# Design review: a minibinder for a hemerythrin-like protein

The target was a hemerythrin-like domain-containing protein from Geomonas.

Target sequence: MPIIEWNAGFMLGIGEIDQHHKQLVQLLNDTYDEFRAGARIGLPVIEQLIDHAERIFTLEEQLMREVCYPQLGEHLNEHEGFTSRIGGFKANYTNSEGTSIELLWFLCNWVTHHLRETDAELAQFIEVHKIQKRLRKPVQPRR

Starting binder sequence: MSIEERIPRKLLDFIVELLKRLLKAEADSGSSEASEEIAEILRVLPRMFSPDRYDEVIRRLAAA

The predicted pose of the binder on its target:
Amino acid sequence: MPIIEWNAGFMLGIGEIDQHHKQLVQLLNDTYDEFRAGARIGLPVIEQLIDHAERIFTLEEQLMREVCYPQLGEHLNEHEGFTSRIGGFKANYTNSEGTSIELLWFLCNWVTHHLRETDAELAQFIEVHKIQKRLRKPVQPRR
Amino acid sequence: MSIEERIPRKLLDFIVELLKRLLKAEADSGSSEASEEIAEILRVLPRMFSPDRYDEVIRRLAAA
């Protein structure tokens, strides 16, 4: 049973971002399954998580700038918090059960909150922004 | 129970089951590796859990 069940609640309606989010959730589920089977979380997994996060954050930050997202600062704080915390796990890495548990607890909570709440707020803004722009859209050139 | 509550619940349940297995291994064989892992897990739990969830883990271990 996966620790994070992927479902429609994770879908933002932004295809490229949704695909990367699904891959991140899959990596986390695979990591949890291996840990449950007796493996400890190694540095290569931490590096994969960093690589995935950097690609996702780049896309989200680009999108937020393109739409002039009013809560960019708050959203960036979460990206920086992830990067700082996972970097700490990497820099202070020990191969222990406690380290693996603490990392999984952080990742499960962070990923669930960020994807389902923080990114959902961005997706909601984009939908409202699109509707507002359509209502204020200049009249088609005529005559 | 919200979907967010279910995810933390699954991990908390697994941590309790892992600690139970390590405690049994320590009791059955005196494994120093199990003792060290138990100590490490118990050291990190206060950084992870609210006091209520930490108390729940301890209570569930005592009940076993």

All structures were generated by computer, and all effects on binding were predicted from them rather than measured.

## Binder helix 2 and the target's N-terminal loop

With M48W installed, the first candidate was predicted to be inferior to the starting design. M48, in binder helix 2, had rested against target I101, E102 and W105, with a backbone hydrogen bond to W105. The variant could not be placed reliably, so a rigid indole may have been too bulky for a space that suited flexible methionine.

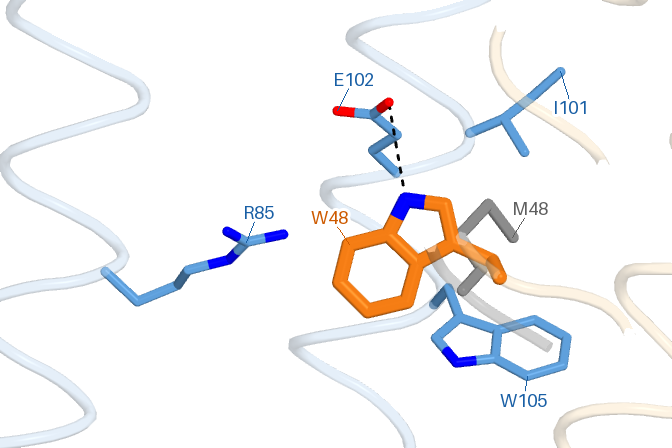
M48W beside target I101, E102 and W105, with the old side chain gray, the new one orange and target residues blue. Only one of the repeated predictions is pictured each time, with dashes for its possible hydrogen bonds; the discussion ignores those that don't recur across predictions.

The replacement K10R left predicted affinity about as it was and was not kept. K10, in binder helix 1, had hydrogen-bonded to the backbone of target P2. Arginine did the same and added a hydrogen bond to the target's I3 backbone, contact with M1 and a salt bridge to E5. These polar links perhaps only repaid the cost of displacing water.

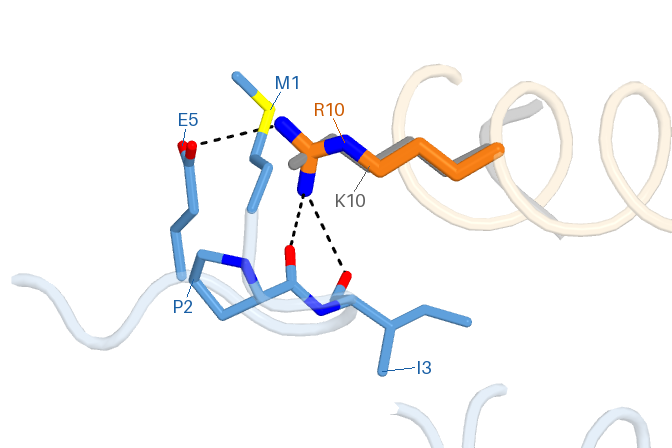
K10R beside target M1, P2, I3 and E5.

Carrying K10M, the candidate was expected to bind more strongly and became the best design so far. Methionine gave up the bond to target P2 and lay against target I3 and Y32, suggesting that nonpolar packing was worth more here than polar bonding. Elsewhere, binder I3, R6 and V44 gained contact with target F10, M1 and E102, respectively.

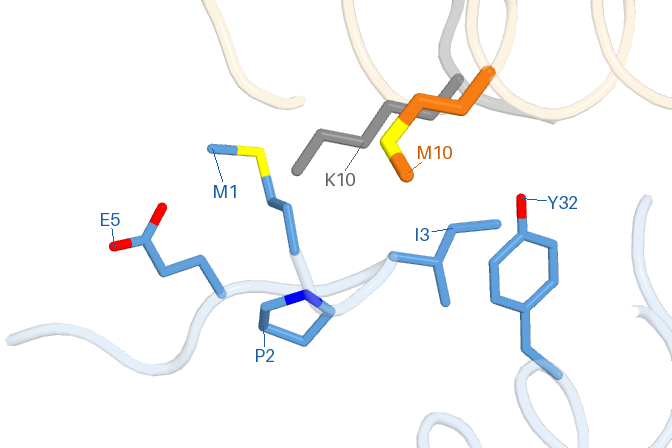
K10M beside target P2, I3 and Y32.

## Around target G98 and W105

With E40S and F49M added, the binder was predicted to be far superior, and both were carried forward. Binder E40 had only grazed target S96 and G98, whereas serine hydrogen-bonded to the G98 backbone. M49, in the loop after binder helix 2, met target W105 as phenylalanine had. Binder I15 and R53 also reached W105 and binder I7 reached target I4, while binder E37 left target S96. A better fit around W105 was a plausible cause, but the replacements were not tried singly.

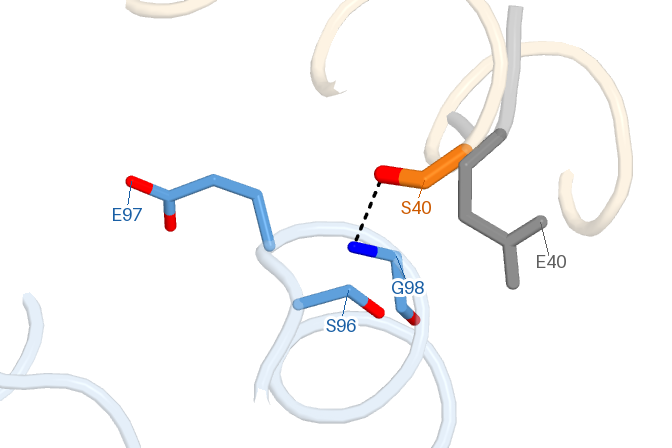
E40S beside target S96, E97 and G98.

L11T sharply weakened predicted affinity and was dropped. Binder L11 had nestled among target I3, Y32, L104 and W105, and no dependable bound arrangement emerged with threonine. A shorter, polar side chain, less suited to a helix, probably could not fill this hydrophobic site.

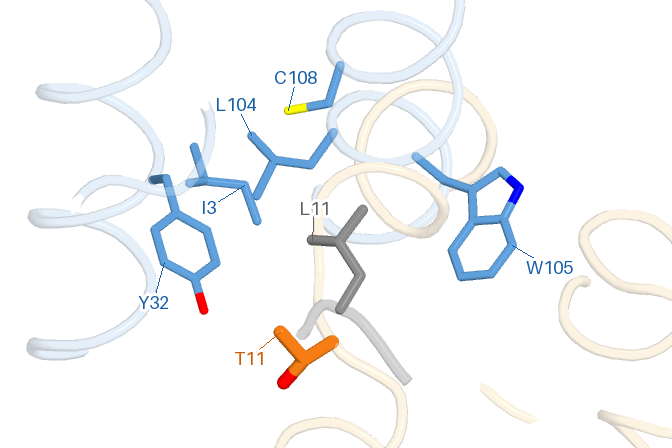
L11T, laid onto the earlier design's pose, among target I3, Y32, L104 and W105.

Carrying S40G, the candidate was expected to bind much like the best design so far, which kept serine. Glycine lost the hydrogen bond to target G98 and made no lasting contact, while binder E37 regained target S96. The serine's bond therefore seemed dispensable, and the earlier gain may have come from removing glutamate, from F49M, or from both.

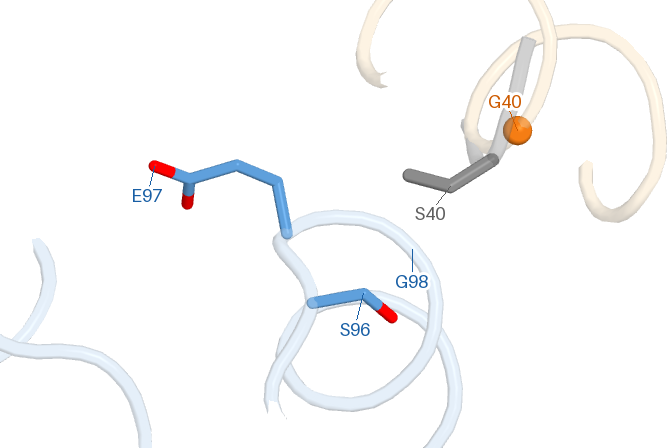
S40G beside target S96, E97 and G98.

## Binder helix 1 and the contacts with target E102

With R6F installed in helix 1, the binder was predicted to be inferior, so arginine stayed. Both side chains lay against target M1. Binder L12 gained contact with target W105, and binder E4 lost a salt bridge to target R116, but these shifts did not clearly explain the decline.

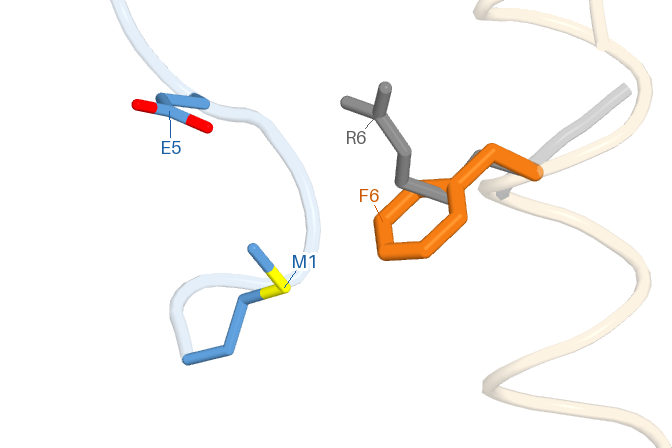
R6F beside target M1 and E5.

Together, E4P and M48Q greatly reduced computed affinity, and neither was kept. Binder E4 had paired with target R116 while sitting near the like-charged E117, and proline held no steady contact. Binder Q48 preserved methionine's contacts with target E102 and W105, including the backbone hydrogen bond, but lost I101. Binder I3 and R53 also left target F10 and W105, respectively. Lost hydrophobic packing at position 48, proline's effect on helix 1, or both could have been responsible.

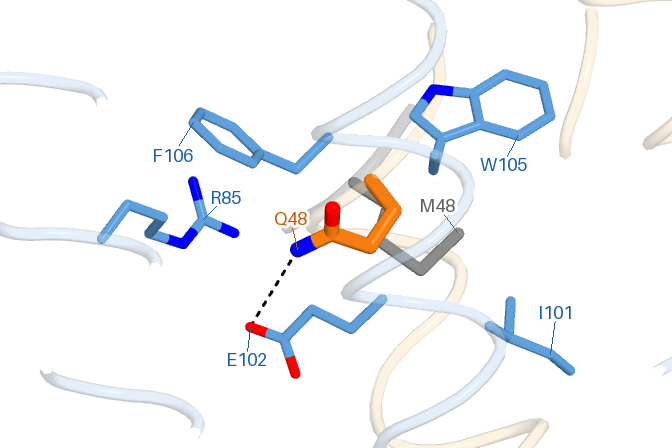
M48Q beside target I101, E102 and W105.

The candidate carrying L12F was modelled as a weaker binder than the best design so far and was set aside. Leucine and phenylalanine alike only brushed target W105 from helix 1, so the larger ring bought no packing. Binder R53 lost its contact with W105, but the cause of the decline remained unclear.

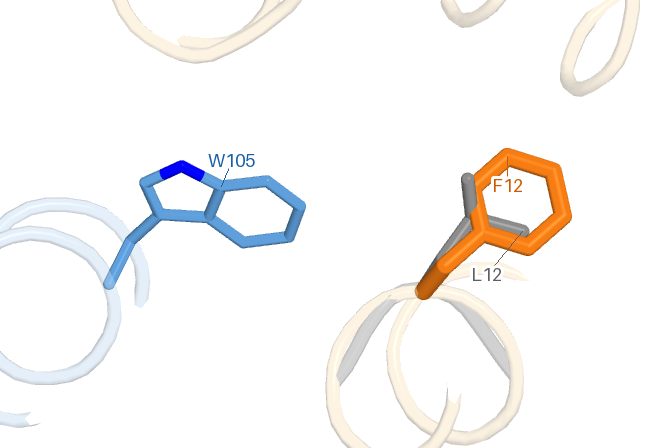
L12F beside target W105.

With R47L in place, the binder was predicted to be far inferior, and arginine was retained. From binder helix 2, R47 had leaned on target E102 and formed a salt bridge with it. Leucine made no stable contact, and the bridge between binder E4 and target R116 also disappeared. The acidic target residue apparently favored a long, positively charged partner.

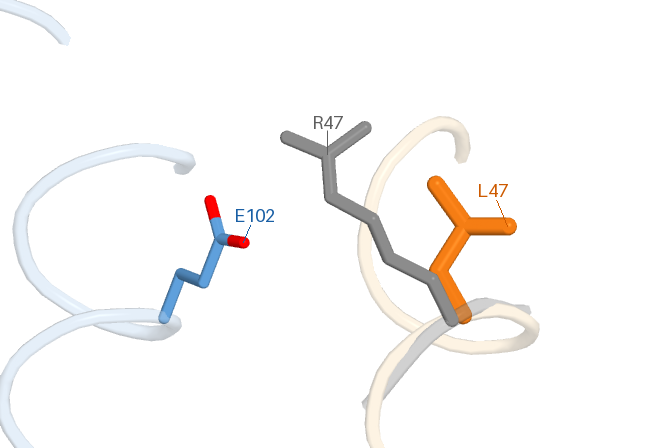
R47L beside target E102.

## The middle of binder helix 1

The pair I15D and L18Y severely weakened predicted affinity and was discarded. Binder I15 had covered target I101 and W105, while L18 had lightly touched target F35, E97 and I101. The variant had no trustworthy placement. A carboxylate against that nonpolar surface was a likely penalty, though crowding by tyrosine could not be excluded.

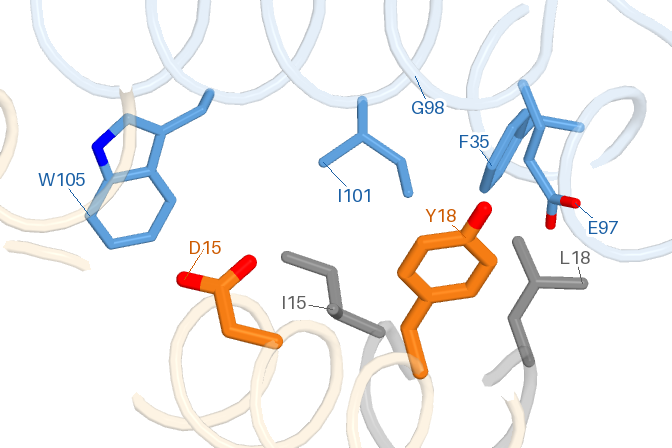
I15D and L18Y beside target F35, E97, I101 and W105.

Carrying M10D and F14Y, the candidate was expected to bind far more weakly and was not pursued. Aspartate lost methionine's packing against target I3 and only skimmed M1 and Y32. Tyrosine kept phenylalanine's contacts with target F35 and R36 and added hydrogen bonds to their backbones. Binder I3 lost target F10 and R116, and binder E4 lost its salt bridge. A preference for nonpolar packing at position 10 would fit both this result and K10M, although tyrosine's share was unknown.

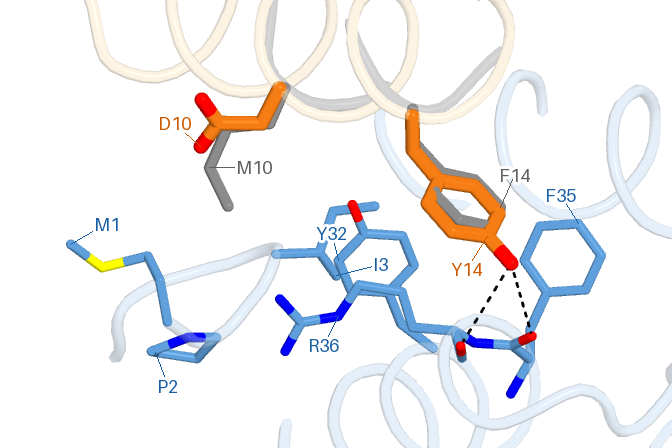
M10D and F14Y beside target I3, Y32, F35 and R36.

With L11V and I15R installed, the binder was predicted to be far inferior, and both were rejected. The original side chains had between them covered target I3, Y32, I101, L104 and W105, and the variant found no convincing position. Valine may have underfilled the leucine's site, and arginine may have brought charge onto a hydrophobic patch.

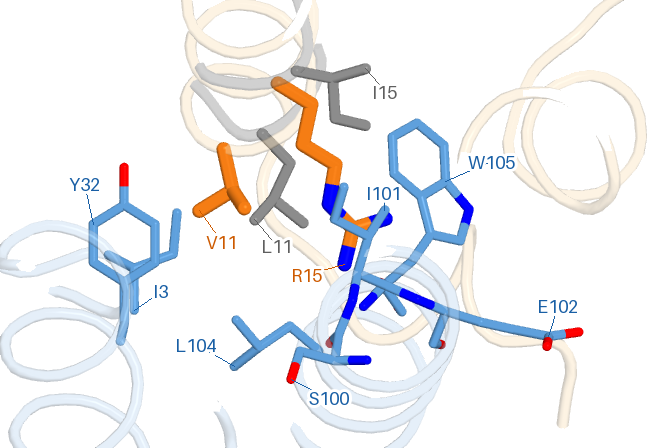
L11V and I15R, laid onto the earlier design's pose, among target I3, Y32, I101, L104 and W105.

## Around target N109 and T112

P8Q improved predicted affinity and joined the best design so far. Binder P8 had rested on target W105. Glutamine kept that contact and also reached target N109, hydrogen-bonding to it, while binder R53 left W105. The gain may have reflected the pairing of the amides, a more regular helix 1 without proline, or both.

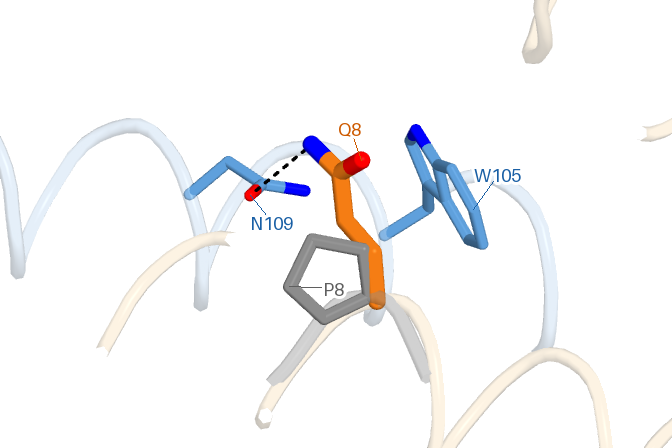
P8Q beside target W105 and N109.

Carrying I3M, the candidate was expected to bind about as well as the best design so far, so isoleucine stayed. Near the start of binder helix 1, both side chains contacted target F10 and R116. Methionine also reached target T112, with no evident benefit.

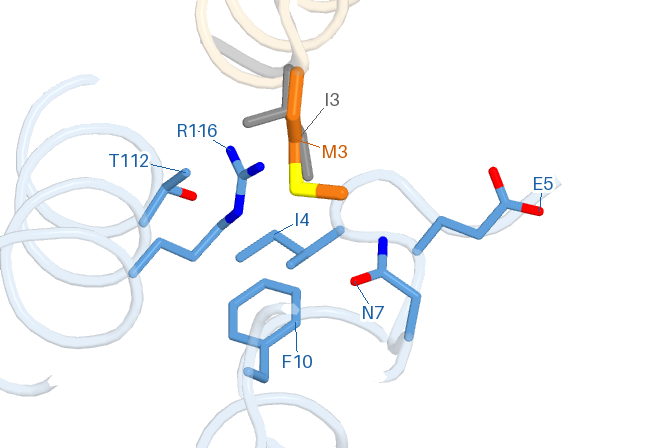
I3M beside target F10, T112 and R116.

With I7Y installed, the binder was predicted to be roughly equivalent, and the replacement was not adopted. Binder I7 had touched target I3 and T112. Tyrosine added target I4, C108 and N109, with a hydrogen bond to N109. Binder M10 also gained target Y32, and binder E33 formed a salt bridge with target R40. However, binder Q8 lost its hold on N109 and binder I15 left target W105, so gains and losses may have cancelled.

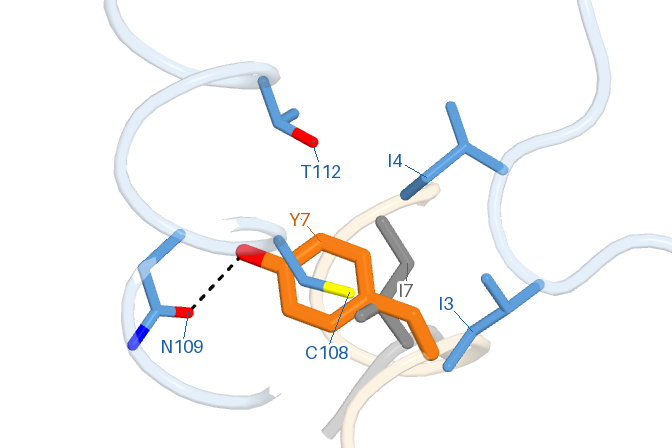
I7Y beside target I3, I4, C108, N109 and T112.

Together, E4L and F14V improved computed affinity, and both were kept. Leucine retained glutamate's contact with target T112 and added N109, shedding both the salt bridge to R116 and the like-charge approach to E117. Valine kept phenylalanine's contacts with target F35 and R36 and added Y32. Binder L12 gained target W105 as I15 lost it, and binder I3 left target F10. Relief of repulsion or better packing at either site could have helped, so neither replacement could be credited alone.

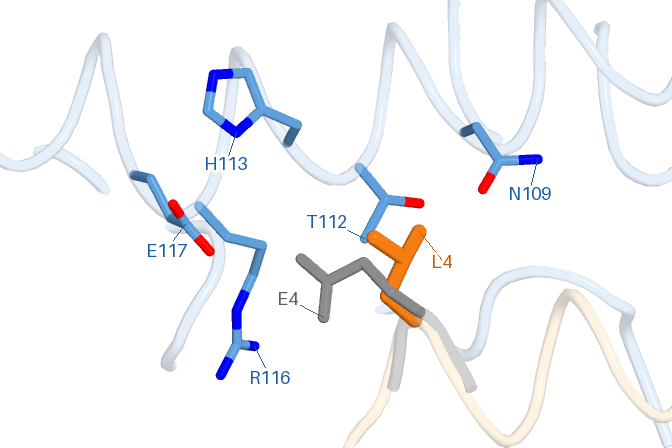
E4L beside target N109, T112, R116 and E117.

## The whole interface

The best design overall carried E4L, P8Q, K10M, F14V, E40S and F49M. It was predicted to bind far better than the starting design, and its interface was modelled with confidence.

Final binder sequence: MSILERIQRMLLDVIVELLKRLLKAEADSGSSEASEEIASILRVLPRMMSPDRYDEVIRRLAAA

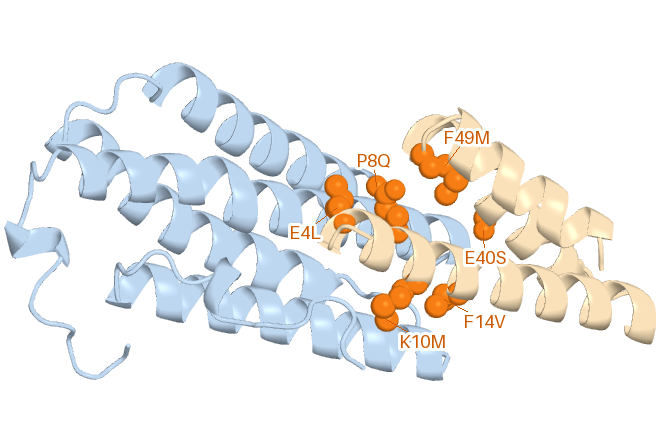
The final complex, with the target pale blue, the binder pale orange and the side chains that differ from the start as orange spheres.

The predictions favored a hydrophobic face on binder helix 1: leucine at 11 among target I3, Y32, L104 and W105, methionine at 10 against target I3 and Y32, and isoleucine at 15 on target I101. They also favored methionine at binder 48, spanning target I101 to W105. Nonpolar L4, V14 and M49 suited the binder too, although the evidence for these and for I15 came only from paired replacements.

Among polar residues, the predictions favored binder R47 opposite target E102 and binder Q8 beside target N109, with either serine or glycine at binder 40. Binder E37 paired with target R40 but was never varied. Extra contacts alone, as with K10R, I3M and I7Y, brought no predicted gain.

On the binder, the predictions argued against shortening L11, exchanging R47 for an uncharged side chain, and placing large aromatic rings at 6, 12 or 48. Less certainly, because they were tried in pairs, they also disfavored charge at 15, aspartate at 10, proline at 4 and glutamine at 48.